Scientist: How does an antibody grip a mostly helical surface where acidic side chains, which are costly to pull out of water, sit among aromatic and aliphatic ones? That is the problem at this site on a barstar (barnase inhibitor) domain-containing protein from Intrasporangiaceae.

The target sequence, possibly one domain of the protein, is: MIRLRPEAVDALLVEAMHHHVHVHVVDGGYDRETAYDAFAASFDLPEHFGRNLDALYDSLIEVATRHHGAWTLLWRPTPGSDVLEDQALLGVLGDLEHDAEQLTVAVEIARAG

The starting antibody Fv is: VH: QVQLQESGPGLVKPSETLSLTCTVSGFPVSEAAWHWVRQAPGKGLEWLGVIKRSGSTEYNTPFTSRLTISVDTSKNQFSLKLSSVTAADTAVYYCARTHRMALSHWGQGTLVTVSS VL: EIVLTQSPDFQSVTPKEKVTITCRASQSVGGLLHWYQQKPDQSPKLLIKHANELASGIPSRFSGSGSGTDFTLTINSLEAEDAATYYCQQSQYSPPTFGQGTKLEIK

This is the structural model for those sequences.
Amino acid sequence: MIRLRPEAVDALLVEAMHHHVHVHVVDGGYDRETAYDAFAASFDLPEHFGRNLDALYDSLIEVATRHHGAWTLLWRPTPGSDVLEDQALLGVLGDLEHDAEQLTVAVEIARAG
Amino acid sequence: QVQLQESGPGLVKPSETLSLTCTVSGFPVSEAAWHWVRQAPGKGLEWLGVIKRSGSTEYNTPFTSRLTISVDTSKNQFSLKLSSVTAADTAVYYCARTHRMALSHWGQGTLVTVSS
Amino acid sequence: EIVLTQSPDFQSVTPKEKVTITCRASQSVGGLLHWYQQKPDQSPKLLIKHANELASGIPSRFSGSGSGTDFTLTINSLEAEDAATYYCQQSQYSPPTFGQGTKLEIK
Repeated sequence: MIRLRPEAVDALLVEAMHHHVHVHVVDGGYDRETAYDAFAASFDLPEHFGRNLDALYDSLIEVATRHHGAWTLLWRPTPGSDVLEDQALLGVLGDLEHDAEQLTVAVEIARAG
Repeated sequence: QVQLQESGPGLVKPSETLSLTCTVSGFPVSEAAWHWVRQAPGKGLEWLGVIKRSGSTEYNTPFTSRLTISVDTSKNQFSLKLSSVTAADTAVYYCARTHRMALSHWGQGTLVTVSS
Repeated sequence: EIVLTQSPDFQSVTPKEKVTITCRASQSVGGLLHWYQQKPDQSPKLLIKHANELASGIPSRFSGSGSGTDFTLTINSLEAEDAATYYCQQSQYSPPTFGQGTKLEIK
């Protein structure tokens, strides 16, 4: 998975708009539960979504396997949070990228310091 | 509920081909990666290979010339063929499913003895 | 190929005690280290995935920790049913590899 500083994310989004590159953005999440909210909202997951790591993977792999062509999932977590220290949550995104051949996962990181 | 069950002959003669089938229920065989793992009596676990969602295979280095893993989507099964067996291939053979990079579901295992 | 070395190979333990089993990888496997329990004459059972994520249906007395090269499986209060062989397994690199196993017996 790719880790991008905010400046690189801004550049990626500008390039995607100009060149019709498929980027799916997930905005927000400052902990495990609000990350579930952000992903559920972005992918319009059903109300019965189980709100656990296995359920997140199962929902997103279903979306990814239906996707035609290369695409990027860009997660932009809430600035200033330590949600990216949640190794298990990042593990789901890594598992997804490994199993979905045409998917690239990108995560916006905070500026150094 | 995902369930896996191995089937095949329990006795195979040296130099012949060991052939096993894993029957999958509760999940489409086309939608995951499937592994074979074996365990010689009193020994540890040895990974043999995987067939991925794409249909591509990876085999552990000692088995690349003898091992074939395949899928039959119409029967919801995947299979193992190991050619030119010797007594060293005597083991319990397990089929397993990957979920989240871990082997989340295992069959009960089947003992295969290679003997004259 | 990644070699996983477990410690100890064997341990005889008293019920209710805390048990610690270690797994050391020959190079970093990140967080892609999983733990399995195998009881006599049974297939392996997934206990922990991604170093520290408890698998569904596994009692909370089991926990895992570590990243990179050094990993630990902990059983906080050992029960008689926990007598088994425990294996670590890495899935960061092909081929996936298993540790040699740690056998736990109850005194």

Colleague: Every verdict on binding here, like every structure, comes from computation rather than experiment. H: and L: mark the antibody's heavy and light chains, numbered sequentially along each, and target residues have no prefix.

At the start, in CDR-H3, H:H99 rests against D54 and Y57 and hydrogen-bonds to D58. H:R100 forms salt bridges with D54 and D95 and leans on Y57, while H:M101 lies against D95 and H98. In CDR-H2, H:R53 meets I61. In CDR-L2, L:H50 contacts G91 and D95, and L:E53 touches target residue L53 while sitting near the like-charged D54. The framework residue L:K49 pairs with D54.

Scientist: What happens in the first round, with H:R100W and H:M101Q?

Colleague: The pair is predicted to impair binding severely. The variant has no reliable placement on the target, so its contacts are unknown. Tryptophan cannot replace arginine's salt bridges to D54 and D95, and glutamine is more polar than the methionine beside H98. Either could be responsible.

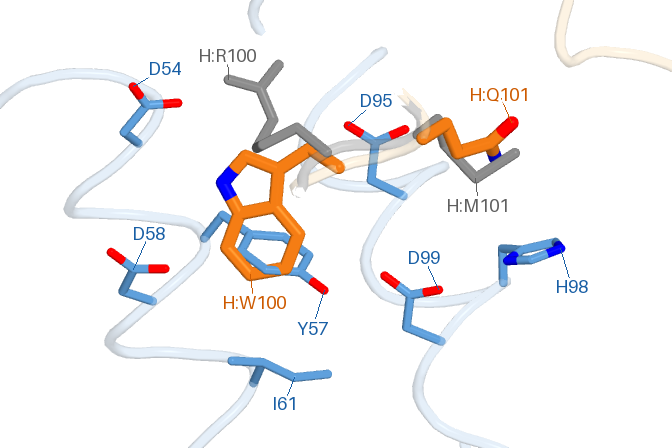
H:R100W and H:M101Q are overlaid on the template's pose, with old side chains gray, new ones orange, and target residues including D54, Y57, D95 and H98 blue. Dashes in these pictures mark polar contacts in a single prediction; the text follows the consensus of the predictions, so the two can differ.

Scientist: What about L:G31M, in CDR-L1?

Colleague: It is expected to enhance affinity. Glycine makes no lasting contact, whereas methionine just reaches Q87. A little extra buried surface may help, though so light a touch is a thin explanation. This variant becomes the template, the best design so far, on which subsequent mutations are made.

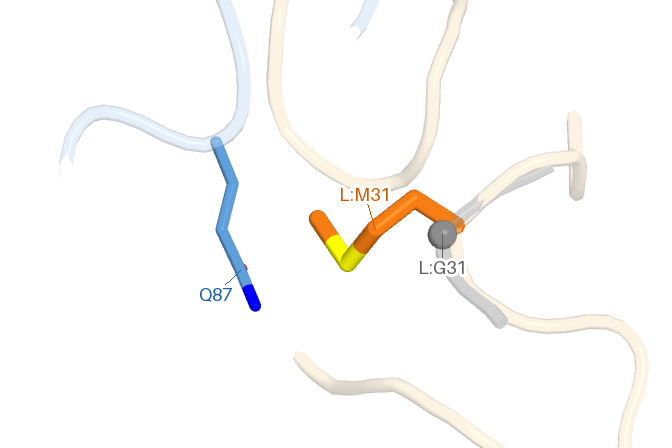
L:G31M is shown with target residue Q87.

Scientist: And H:E58N, in CDR-H2?

Colleague: Predicted binding is essentially unchanged. Neither side chain engages the target, so this negative charge is probably too remote to matter. The template keeps its glutamate.

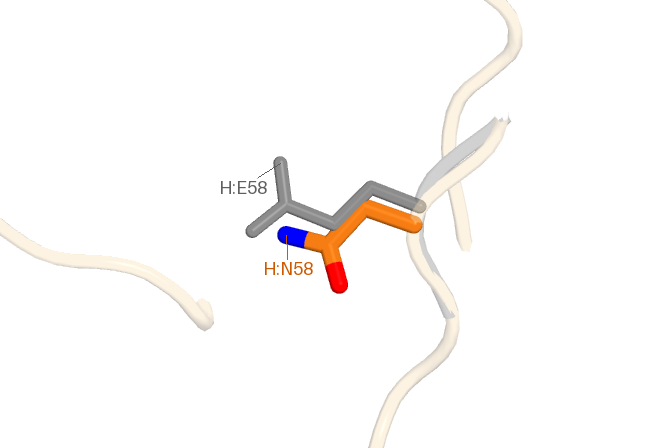
H:E58N is shown with no target residue close enough to draw.

Scientist: How do H:R53T and L:H50Y fare together?

Colleague: They are expected to reduce affinity sharply. In this template H:R53 lies against T65, while L:H50 sits on G91 and hydrogen-bonds to D95. The variant yields no trustworthy complex. Threonine may lack the reach, or tyrosine may crowd the helix, but this round cannot separate the two.

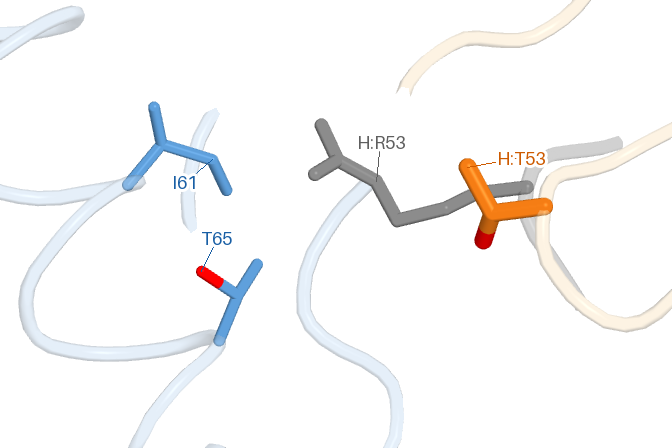
H:R53T is overlaid on the template's pose near target residues I61 and T65.

Scientist: Suppose H:E58Q is combined with L:L32N, in CDR-L1.

Colleague: That is predicted to impair binding. Position H:58 stays out of contact. L:L32 grazes D95, but asparagine does not, and L:H50 loses its fit against G91. Since H:E58N is neutral, I suspect the light-chain mutation, perhaps because leucine supports the histidine, although neither mutation is tested alone.

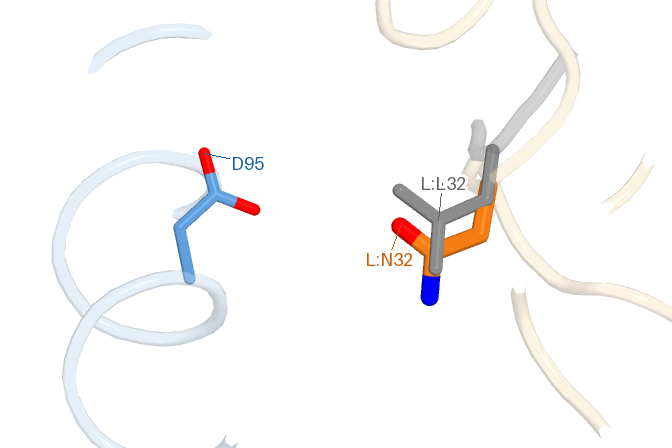
L:L32N is shown with target residue D95.

Scientist: What does H:R100S do by itself?

Colleague: A large reduction in affinity is expected. Arginine links D54 and D95 while lying against Y57, and serine is too short for that and carries no charge. Losing that link is the likely cause, though the variant's position is too uncertain to read contacts from.

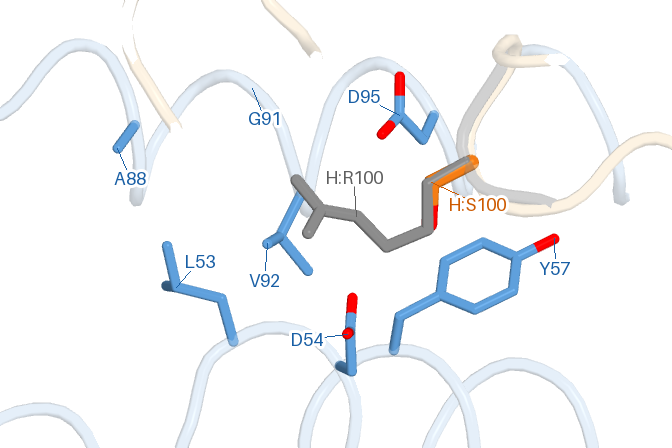
H:R100S is overlaid on the template's pose among target residues including D54, Y57 and D95.

Scientist: And L:H50T alone?

Colleague: It is predicted to impair binding greatly, and no dependable arrangement emerges. G91 has no side chain, so the histidine ring can lie close to the helix while bonding to D95. A short, branched threonine probably cannot do both.

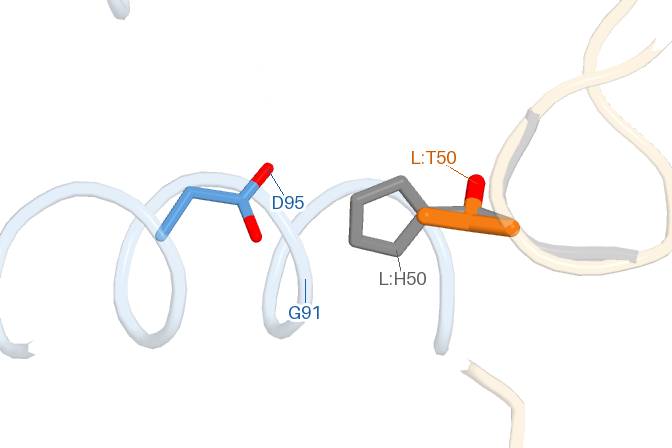
L:H50T is overlaid on the template's pose beside target residues G91 and D95.

Scientist: What about H:R100K, which keeps the positive charge?

Colleague: Lysine is expected to reduce affinity drastically, leaving the bound geometry unresolved. Charge alone seems insufficient. Arginine's flat guanidinium group donates hydrogen bonds in several directions and can lie against an aromatic ring, which plausibly suits D54, D95 and Y57 better than lysine's compact amine.

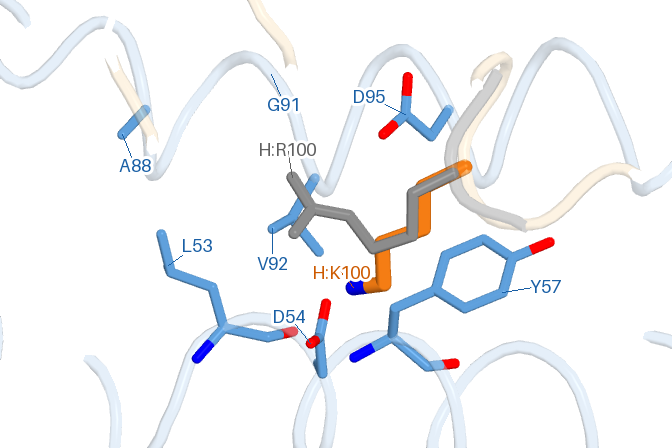
H:R100K is overlaid on the template's pose, with D54, Y57 and D95 among the target residues drawn.

Scientist: Next door, what comes of H:M101T?

Colleague: This mutation is predicted to impair binding. Methionine lies against D95 and H98, while threonine retains only H98. H:R100 settles more closely against D95, apparently without making up the difference. I infer that side-chain length matters at H:101.

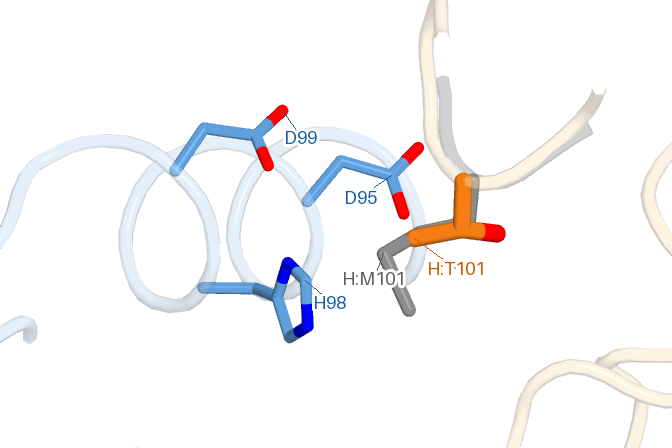
H:M101T is shown with target residues D95, H98 and D99.

Scientist: And H:M101R?

Colleague: Arginine is predicted to improve binding, and it enters the template. It covers D95 and H98 just as methionine does, so the contacts alone don't explain the gain. It may preserve the long side chain's fit while adding attraction to an acidic neighborhood, although no new salt bridge appears.

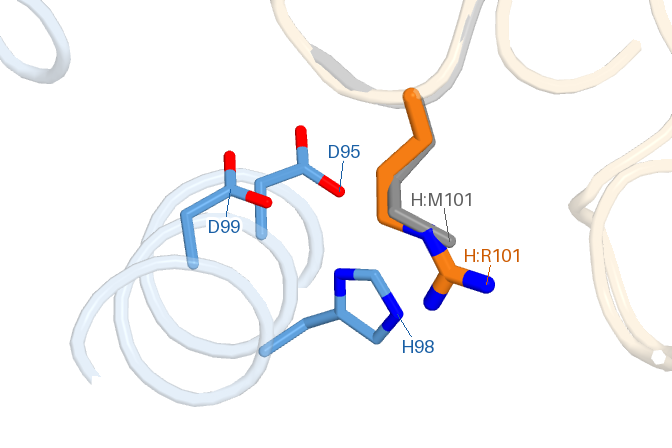
H:M101R is shown with target residues D95, H98 and D99.

Scientist: From that template, what does H:R101N give?

Colleague: Expected affinity is much reduced. Asparagine hydrogen-bonds to D95, and H:R100 gains close contact with that residue, but the fit of H:R101 along D95 and H98 disappears. As with threonine, a short polar group seems a poor substitute for a long side chain.

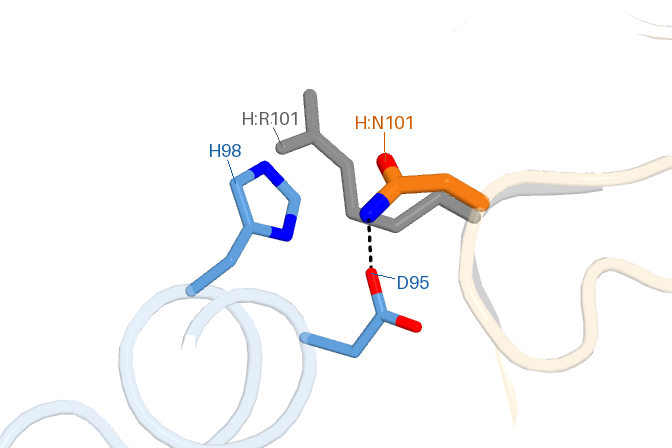
H:R101N is shown with target residues D95 and H98.

Scientist: How about H:S54A together with H:R100K?

Colleague: The combination is predicted to impair binding heavily, with no credible placement on the target. In the template, H:S54 of CDR-H2 hydrogen-bonds to E101 in a target loop, and alanine lacks the hydroxyl. But H:R100K, at the link between D54 and D95, is already very damaging alone, so we learn little about the serine.

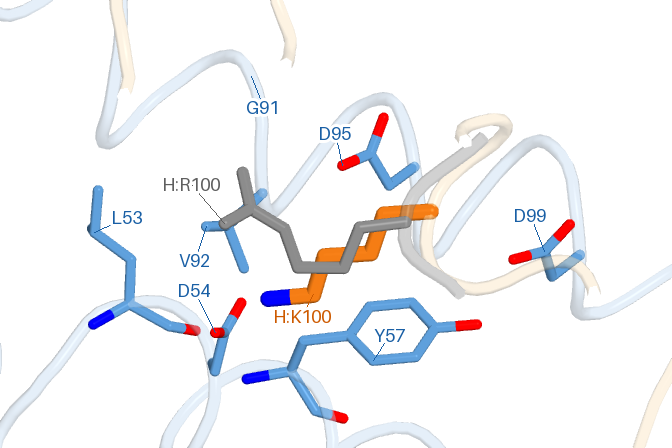
H:R100K is overlaid on the template's pose near target residues including D54, Y57, D95 and D99.

Scientist: What happens with H:H99R?

Colleague: It is expected to reduce affinity substantially. Arginine stays against D54 and replaces the hydrogen bond to D58 with a salt bridge, but loses Y57. The compact histidine ring may fit this spot better than a long, flexible chain. A salt bridge also has to repay the cost of stripping water from its charges.

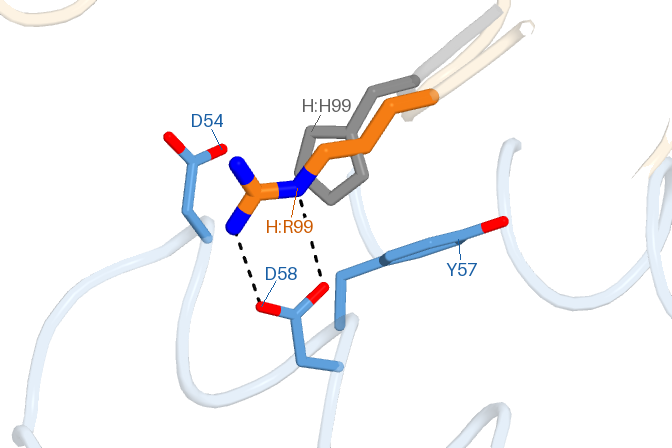
H:H99R is shown with target residues D54, Y57 and D58.

Scientist: What does H:E58N do on the current template?

Colleague: Again, predicted affinity stays about level. Both glutamate and asparagine remain clear of the target, and the mutation is not carried forward.

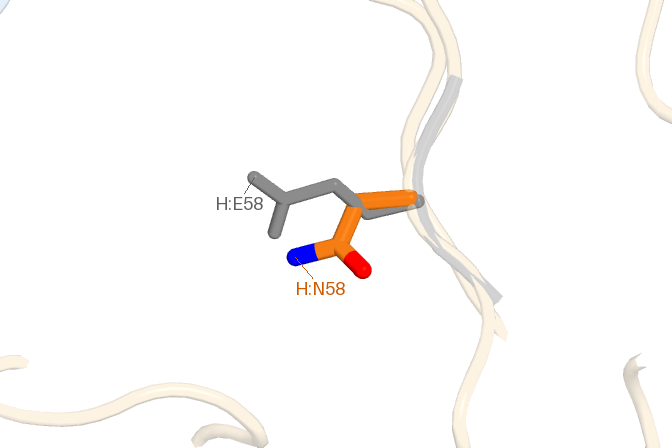
H:E58N is shown without target residues, as none lies near enough.

Scientist: And H:H99R paired with L:M31S?

Colleague: Together they are predicted to impair binding markedly. This time H:R99 lies against D54 and Y57 and forms salt bridges with D54 and D58. H:R100 trades its snug contact with D54 for one with V92, and serine gives up the light touch on Q87. The blame cannot be apportioned, but keeping Y57 and adding salt bridges does not rescue this variant. Arginine at H:99 may be disturbing its neighbor.

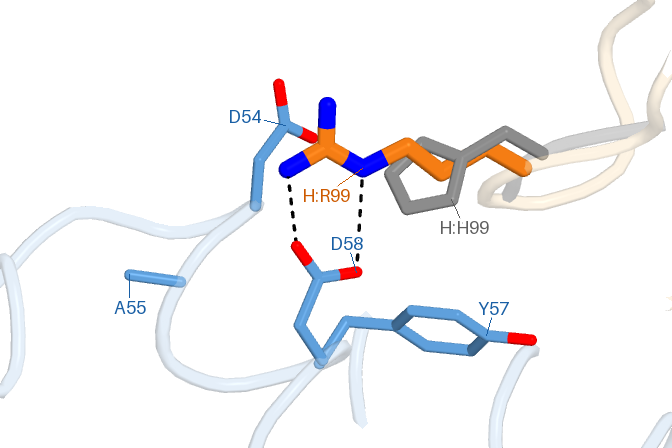
H:H99R is shown with target residues D54, A55, Y57 and D58.

Scientist: What if H:H99R comes with H:R101M?

Colleague: That is expected to reduce affinity steeply, and the complex is too uncertain to assign contacts. The loop keeps its net charge, but loses the histidine at D58 and the arginine along D95 and H98. Each choice is unfavorable in a separate round, which suggests that where the charge sits matters more than its total.

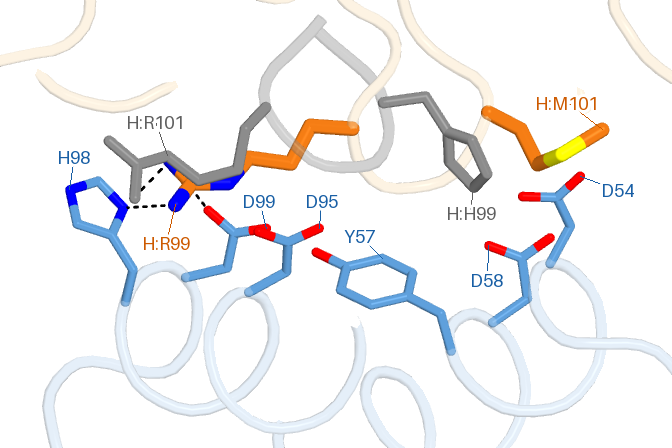
H:H99R and H:R101M are overlaid on the template's pose near target residues including D54, D58, D95 and H98.

Scientist: How do H:E31R and H:T98S fare?

Colleague: The pair is predicted to improve binding, and both join the template. In CDR-H1, glutamate has no stable partner, whereas arginine forms a salt bridge with E62. Position H:98, in CDR-H3, stays off the target either way, and H:R53 loses contact with T65. The charge reversal is a plausible cause, but serine could influence the loop's shape, and no variant separates them.

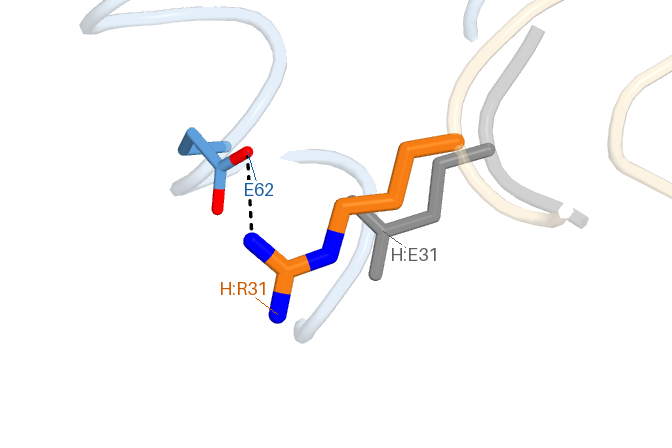
H:E31R is shown with target residue E62.

Scientist: What about L:L32Y?

Colleague: Tyrosine is expected to reduce affinity. Leucine only brushes D95, and the larger ring skims G91, G94 and D95 without settling against any of them. Those contacts don't clearly explain the loss, though leucine may simply fit the space better. The template keeps it.

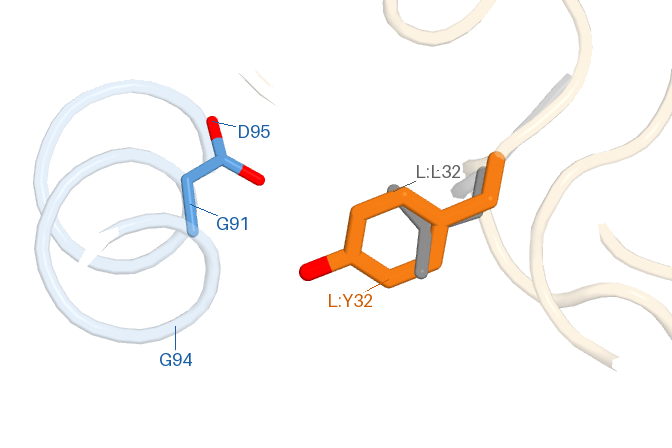
L:L32Y is shown with target residues G91, G94 and D95.

Scientist: Which design comes out best overall?

Colleague: The one carrying L:G31M, H:M101R, H:E31R and H:T98S. Together they are predicted to improve binding greatly over the start, and the interface is modelled with confidence.

Its sequence is: VH: QVQLQESGPGLVKPSETLSLTCTVSGFPVSRAAWHWVRQAPGKGLEWLGVIKRSGSTEYNTPFTSRLTISVDTSKNQFSLKLSSVTAADTAVYYCARSHRRALSHWGQGTLVTVSS VL: EIVLTQSPDFQSVTPKEKVTITCRASQSVGMLLHWYQQKPDQSPKLLIKHANELASGIPSRFSGSGSGTDFTLTINSLEAEDAATYYCQQSQYSPPTFGQGTKLEIK

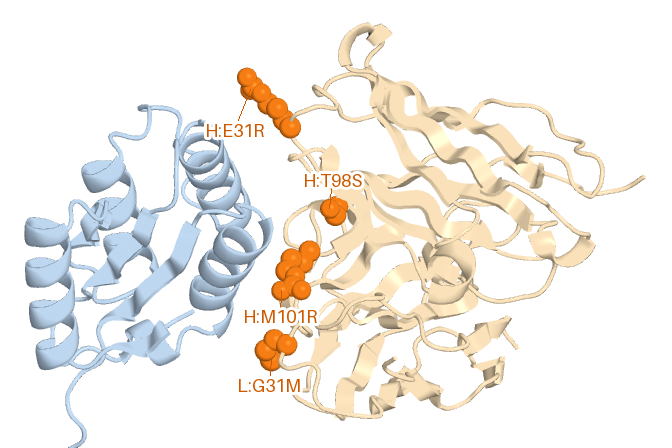
The whole final complex shows the target in pale blue and the binder in pale orange, with side chains that differ from the start as orange spheres.

Scientist: So what does this target want from a binder?

Colleague: The predictions favor positive charge in particular shapes and places, centered on CDR-H3. They call for arginine at H:100, linking D54 and D95 beside Y57, and histidine at H:99, fitting against D54 and Y57 while bonding to D58. At H:101 they prefer a long side chain along D95 and H98, with arginine ahead of methionine.

On the light chain, they favor histidine at L:50 against G91 and D95, leucine at L:32, and methionine at L:31 near Q87. Arginine at H:31, facing E62, is favored in company with H:S98. In the best design H:R53 hydrogen-bonds to Y57 and rests on I61, H:S54 bonds to E101, and L:K49 pairs with D54, though no round isolates their contributions.

The predictions argue against short polar residues at H:100, H:101 or L:50, lysine at H:100, arginine at H:99 and tyrosine at L:32. Removing the distant charge at H:58 makes little difference. On this acidic surface, a positive side chain is expected to help only where its shape also fits.